Antibody Fv variants against the thiamine biosynthesis protein ThiS

The starting design is an antibody Fv that the modelling cannot place with confidence on its target, the thiamine biosynthesis protein ThiS from Chloroflexota. All structures here are predicted, and every outcome is computed from their interfaces rather than measured.

Target sequence: MINIILNGKEIKINKLLSVQQLLIKENLDKKMLAVAINGSIIERQDYEQTIIEEEDRIEIVRPVGGG

Starting design: VH: QITLKESGPTLVKPTQTLTLTCTFSGFSLSAISVRVSWIRQPPGKALEWLALIRFGNYRHNNPSLKSRLTVTKDTSKNQVVLTMTNMDPVDTATYYCARLNYYGSFEYWGQGTLVTVSS VL: DIQMTQSPSSLSTSVGDRVTITCRASQGDSYIFAWYQQKPGKAPKLLIYEASSLQSGVASRFSGSGSGTDFTFTISSLQPEDVATYFCQQVLKYPFTFGQGTKLEIK

Backbone model:
Amino acid sequence: MINIILNGKEIKINKLLSVQQLLIKENLDKKMLAVAINGSIIERQDYEQTIIEEEDRIEIVRPVGGG
Amino acid sequence: QITLKESGPTLVKPTQTLTLTCTFSGFSLSAISVRVSWIRQPPGKALEWLALIRFGNYRHNNPSLKSRLTVTKDTSKNQVVLTMTNMDPVDTATYYCARLNYYGSFEYWGQGTLVTVSS
Amino acid sequence: DIQMTQSPSSLSTSVGDRVTITCRASQGDSYIFAWYQQKPGKAPKLLIYEASSLQSGVASRFSGSGSGTDFTFTISSLQPEDVATYFCQQVLKYPFTFGQGTKLEIK
């Protein structure tokens, strides 16, 4: 199990996930969102290649309402 | 063809600082998916992971060595540099650079360079 | 730190025999392992990743299994070119840690 921080909340996962896989798991993969890992913005075209690791701090936010 | 090659001195004296360079070809170090580590192996002993560098200048060092290690990258030269201070004879080892695959395993390795720490 | 304990530390057996090597994490509840082959004077070569997935270009006689803290690496029919040291690695927790190795020889 690895520990990550998602929007300020500690979460445990049992395998390495990409950003895309995390969004699918959270039922957010079809929404317009901004994603940052440890303060670095992750562009949508990079979601599948960007691997979430132990102790990563992830922020998922809606940059525009109603989106 | 993805290749990695370690370069640097093969002999250092105790207390000196070791600097090793890993030069990559076949991929860009600037790609967000690229994760690179330094790993060492003392003669006849187990591998020891030293450090990892990834996007955003994000780094992890082995906590047993963390104050001694600095890892940097130069994307324009496609190189990663390991600096290790206060070398001691117990640090004698073959030093490897390696690239992680998508699943967190070390898929590509350099040939390694033996560094001997001796008076 | 998670220590990886391999068993056996060395093994001598015959061409065609089945080889089994085990690896155990010292603590925790769930890990993913990789397995490497290393010949003298050479860098390690990845054989198995994600516990059971065969790396591209690796012979099908190599396999991996297991879950939790206990993992097994198998060579279904030992070949002369398989003489090497084999070791496991856990891939989830920093620092990444490796088993001490199993030296495989042909008698």

Binder residues are marked VH or VL, and numbering runs sequentially along each chain rather than by an antibody scheme.

What does VH R35N do in CDR-H1? With the starting pose unsettled, the arginine has no known partners. The design ranks worse than the start and is dropped. Its own pose is also uncertain, so contacts cannot explain the result.

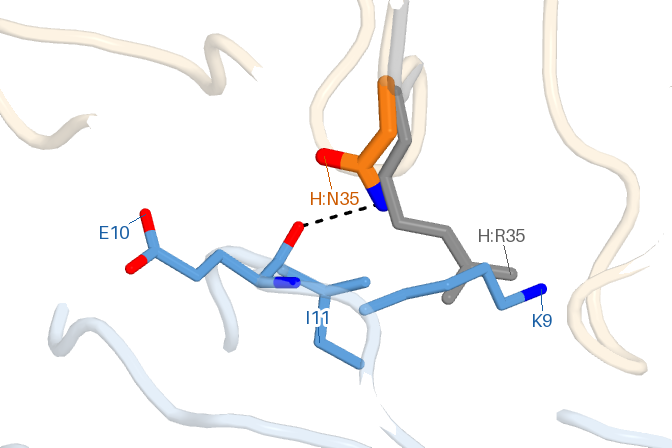
VH R35N near target K9, E10 and I11, with the old binder laid onto the new pose, the old side chain gray, the new one orange and target residues blue. Only one of the repeated predictions is pictured each time, with dashes for its possible hydrogen bonds; the text goes by what most predictions agree on, which may be fewer bonds.

How does VH F55Q with VL V91L/K93Y fare? None of these CDR-H2 and CDR-L3 residues has reliable contacts. Predicted affinity falls, so the start remains the running best. The complex stays unresolved, and no single change can be blamed.

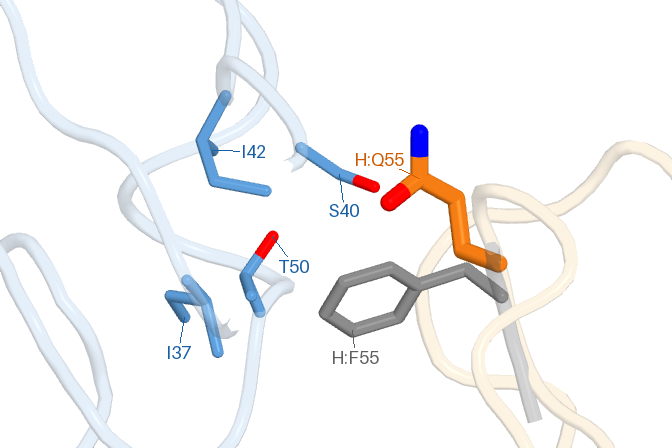
VH F55Q with target I37, S40, I42 and T50.

Does VH I32V, trimming a CDR-H1 side chain, matter? What the isoleucine touches is unclear. The design ranks about the same and is not kept. The valine rests against target D46, and being so like isoleucine, it probably alters little.

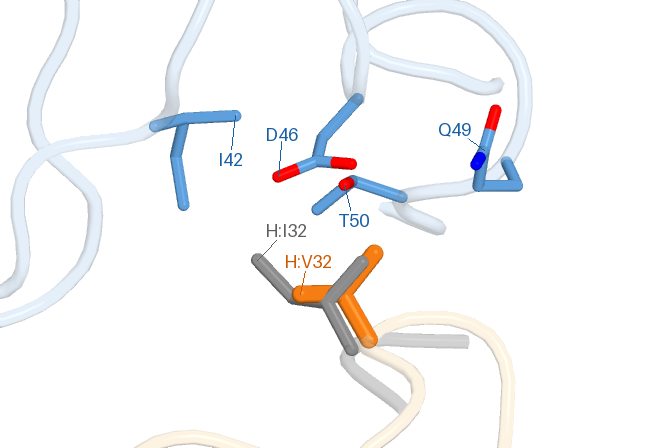
VH I32V with target I42, D46, Q49 and T50.

What about VH R54Y in CDR-H2? This arginine cannot be placed against the target either. Predicted affinity is essentially unchanged, and the start stands. With both poses in doubt, the comparison says little about the position.

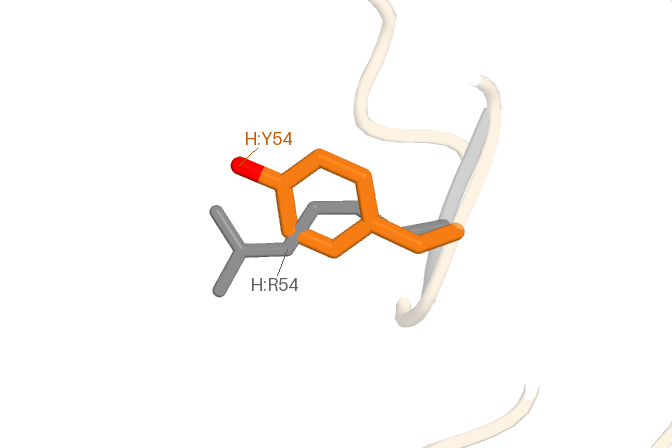
VH R54Y, with the old binder laid onto the new pose and no target residue near enough to draw.

What happens with VL Y94R in CDR-L3? The tyrosine has no dependable contacts. The change is expected to enhance affinity greatly, and this design becomes the running best. The Fv now has a defined pose, with VL R94 lying against target E54 and forming hydrogen bonds that involve the backbone of each. A positive side chain probably suits the acidic target loop from E53 to D56, although this arginine forms no salt bridge here.

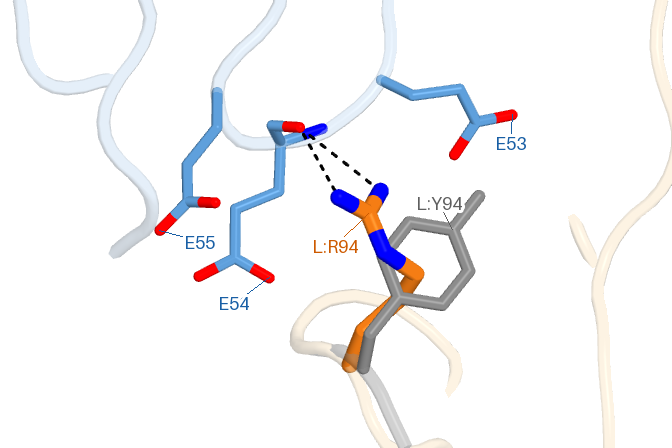
VL Y94R with target E53, E54 and E55.

What does VL L92Y do in the same CDR? The leucine nestles against target I2, N14, K15 and L16. The design ranks far worse, so leucine stays. No reliable pose remains, which suggests that the larger, rigid ring does not fit this patch.

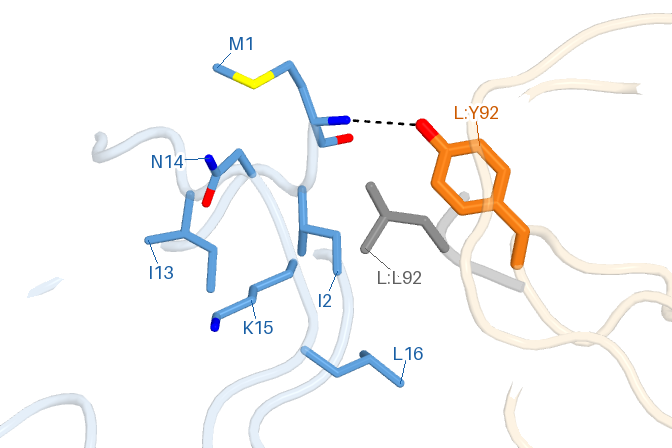
VL L92Y with target M1, I2, N14, K15 and L16.

How does VH Y102D play out in CDR-H3? The tyrosine hydrogen bonds to the backbone of target E48 and leans on Q49 and I51. Predicted affinity holds about level, and the change is not kept. The aspartate retains only the I51 contact, while VH I32 picks up target Q49. The tyrosine's hydrogen bond therefore seems dispensable.

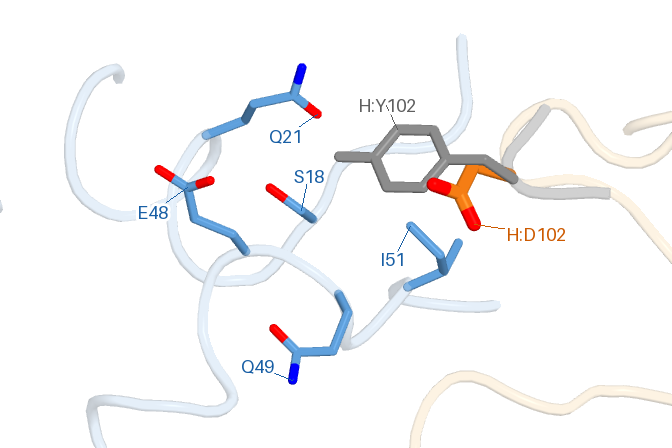
VH Y102D with target S18, E48, Q49 and I51.

What comes of VH I32R? In the running best, the isoleucine sits against target D46 and T50. The change is expected to reduce affinity and is set aside. The arginine forms a salt bridge with D46 but no longer touches T50. Elsewhere, VH Y102 trades its bond to the target E48 backbone for one to Q21, and VL R94 gains a salt bridge with target E53. These charge pairs may be too exposed to water to repay the lost packing.

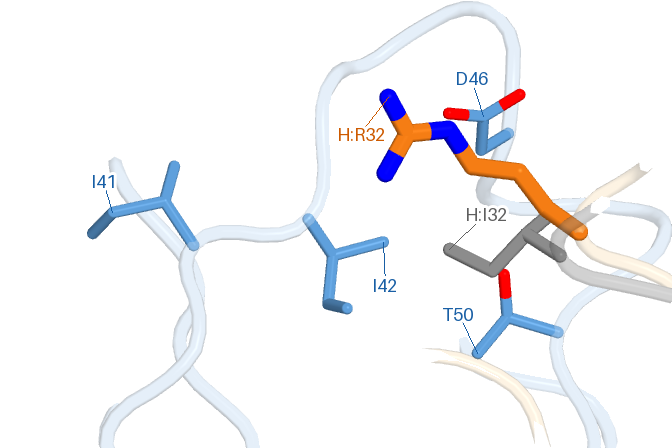
VH I32R with target I41, I42, D46 and T50.

Where does VH I32D with VL D29I/L92Y rank? VH I32 contacts target D46 and T50, VL D29 in CDR-L1 grazes target M1, and VL L92 covers target I2 and N14 to L16. Predicted affinity falls sharply, and nothing is carried forward. The pose becomes uncertain. VL L92Y did as much alone and could account for this, leaving the other changes unjudged.

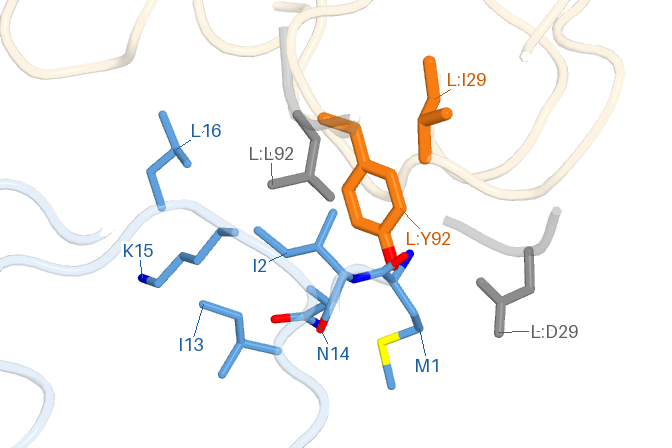
VL D29I/L92Y laid onto the earlier design's pose, with target M1, I2 and I13 to L16.

And VH I32L/F55N with VL L92Y? VH I32 and VL L92 have the contacts just described, while VH F55 lies across target I37, I42 and T50. This design ranks far worse and is discarded. It has no trustworthy placement. Taking a ring off a largely nonpolar patch may hurt, but VL L92Y again clouds the comparison.

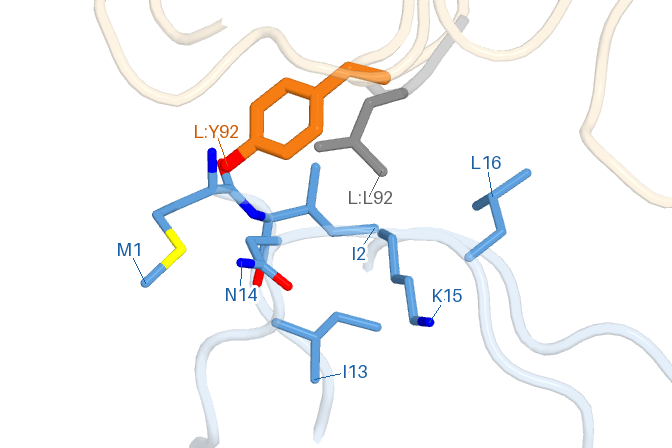
VL L92Y laid onto the earlier design's pose, with target M1, I2 and I13 to L16.

What is the effect of VL F96K in CDR-L3? The phenylalanine only brushes target E53. Predicted affinity rises, and the change joins VL Y94R in the running best. The lysine forms a salt bridge with E53, plausibly a better use of a position facing an acid. VH Y58 also gains hydrogen bonds to target S40 and the backbone of N38, while VL L92 loses target I2 and N14, and VL K93 loses I2.

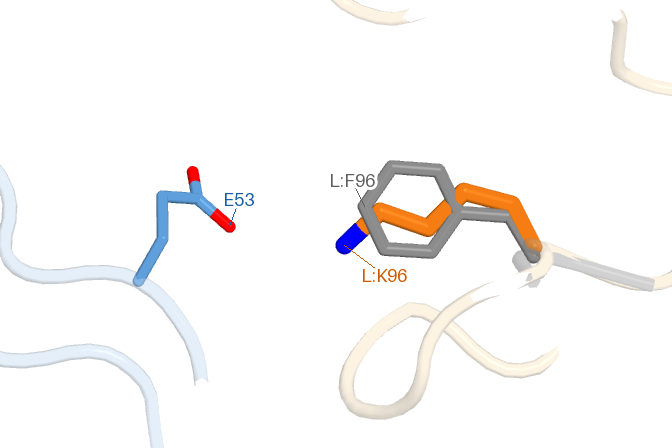
VL F96K with target E53.

How does VH R35K compare? The arginine presses on target I51 and forms a salt bridge with E53. The swap is expected to reduce affinity greatly, so arginine stays. Lysine keeps the salt bridge but loses I51, and hydrogen bonds vanish from VH Y58 to target S40 and from VH Y102 to target S18 and E48. Charge alone appears insufficient; arginine's reach and flat guanidinium group probably help seat the neighbouring loops.

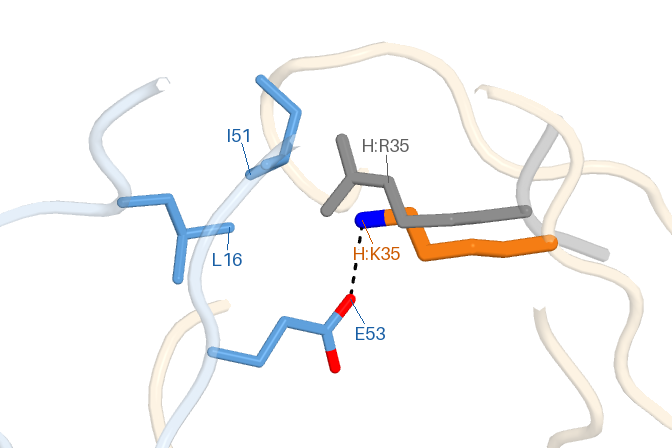
VH R35K with target L16, I51 and E53.

What follows from VH Y58N/Y102F/Y103E? VH Y58 in CDR-H2 rests on target N38 and hydrogen bonds to its backbone and to S40. VH Y102 bonds to target S18 and E48 and touches I51, while VH Y103 hardly reaches target L16. The design ranks better and becomes the running best. VH N58 hydrogen bonds to target N38, VH F102 lies against target S18 and I51, and VH E103 still only skims target L16. VL R94 loses its packing against target E54, and VL K96 its salt bridge with target E53. These contacts do not explain the gain, and no one change can take the credit.

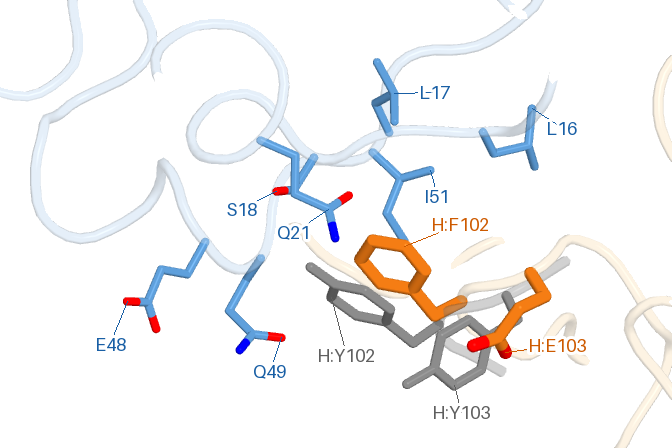
VH Y102F/Y103E with target L16, S18, E48 and I51.

What if VH R54E reverses a charge? The arginine now hydrogen bonds to the backbone of target I51, lies along E53 and forms a salt bridge with D56. Predicted affinity falls steeply, and the change is dropped. The glutamate sits close to E53 and D56, where like charges probably repel. That appears to outweigh a new contact between VH L52 and target E53, along with the restored VL R94 packing and VL K96 salt bridge.

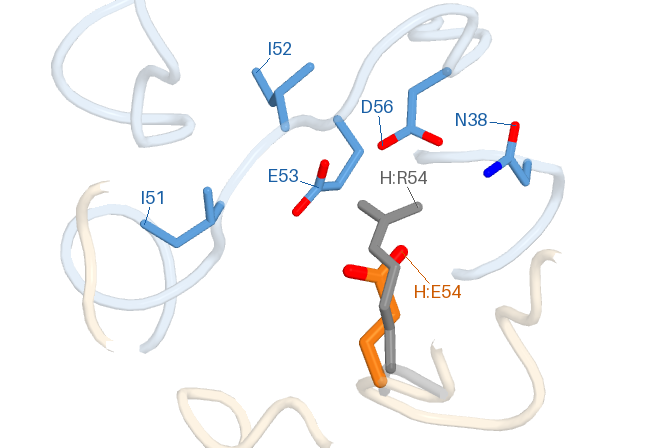
VH R54E with target N38, I51, E53 and D56.

How does VH I32Y with VL I32T/R94K turn out? VH I32 touches target D46, Q49 and T50, VL I32 in CDR-L1 meets target K15, and VL R94 has backbone hydrogen bonds with target E54. The combination ranks worse and is not kept. VH Y32 exchanges target Q49 for I42, VL T32 makes no lasting contact, and VL K94 preserves the backbone bonds. New contacts join VH S33 to the target Q49 backbone, VH L52 to target E53 and VL L92 to target I2. Losing the K15 contact may contribute to the decline, but the changes cannot be separated.

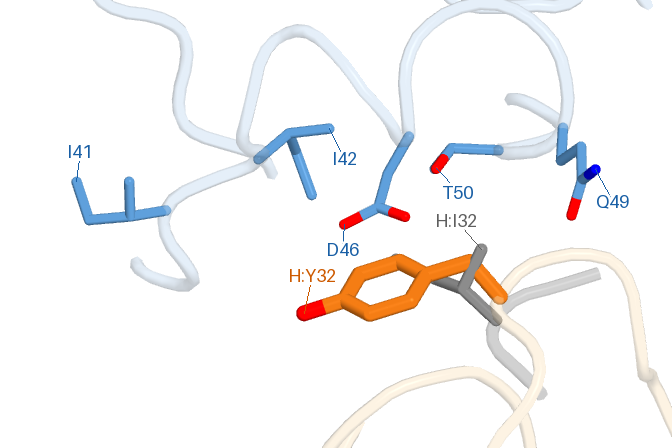
VH I32Y with target I42, D46, Q49 and T50.

Does VL K93R make a difference? The lysine forms a salt bridge with target E54. The design ranks about level, leaving the running best in place. Arginine keeps the bridge and adds a contact with target I2, so either positive residue seems to serve.

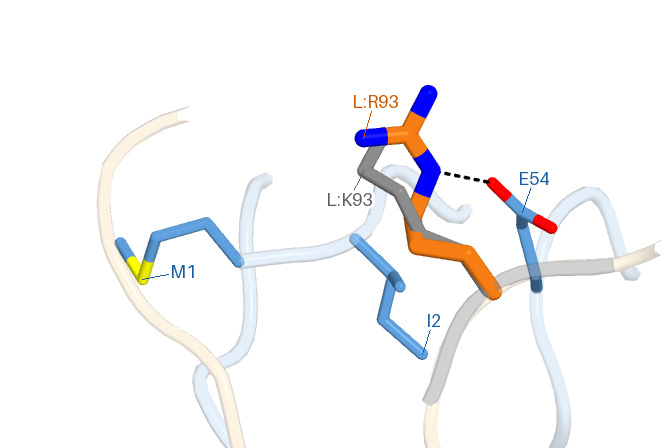
VL K93R with target M1, I2 and E54.

What does VH R54M/N58I/G104M bring? VH R54 engages target I51, E53 and D56, VH N58 hydrogen bonds to target N38, and VH G104 in CDR-H3 just grazes target L16. Together the changes are expected to reduce affinity greatly, and none is kept. The Fv can no longer be placed reliably. Losing the arginine beside the acidic loop is a plausible cause, though the other changes may contribute.

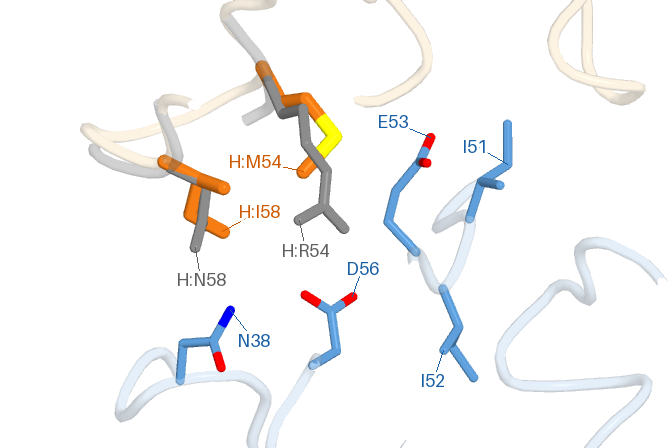
VH R54M/N58I laid onto the earlier design's pose, with target N38, I51, E53 and D56.

The best design overall carries VH Y58N/Y102F/Y103E and VL Y94R/F96K. It ranks far better than the start, and its interface is predicted with confidence.

Final design: VH: QITLKESGPTLVKPTQTLTLTCTFSGFSLSAISVRVSWIRQPPGKALEWLALIRFGNNRHNNPSLKSRLTVTKDTSKNQVVLTMTNMDPVDTATYYCARLNFEGSFEYWGQGTLVTVSS VL: DIQMTQSPSSLSTSVGDRVTITCRASQGDSYIFAWYQQKPGKAPKLLIYEASSLQSGVASRFSGSGSGTDFTFTISSLQPEDVATYFCQQVLKRPKTFGQGTKLEIK

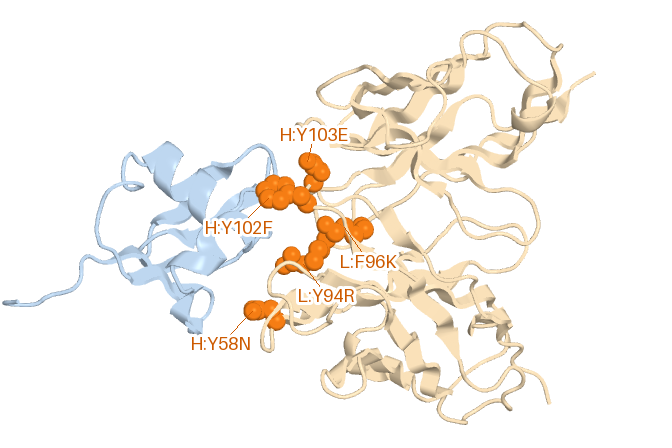
The whole final complex, with the target pale blue, the binder pale orange and side chains that differ from the start as orange spheres.

So what does this target want from a binder? The predictions favor positive side chains facing its acidic loop. VH R35 pairs with target E53 and VH R54 with target D56, and both arginines also contact target I51. Lysine or arginine at VL 93 pairs with target E54. Arginine at VL 94 gives the largest predicted gain, and lysine beats phenylalanine at VL 96, although its salt bridge is absent from the final model.

Around these charges, the favored design uses nonpolar side chains: VL L92 on target K15 and L16, VL I32 on target K15, VH F55 on target I37, I42 and T50, and a compact VH I32 against target D46, Q49 and T50. VH N58 adds a hydrogen bond to target N38, and VH 102 appears tolerant. The predictions argue against tyrosine at VL 92, glutamate at VH 54, arginine at VH 32, and replacing VH R35, even with lysine.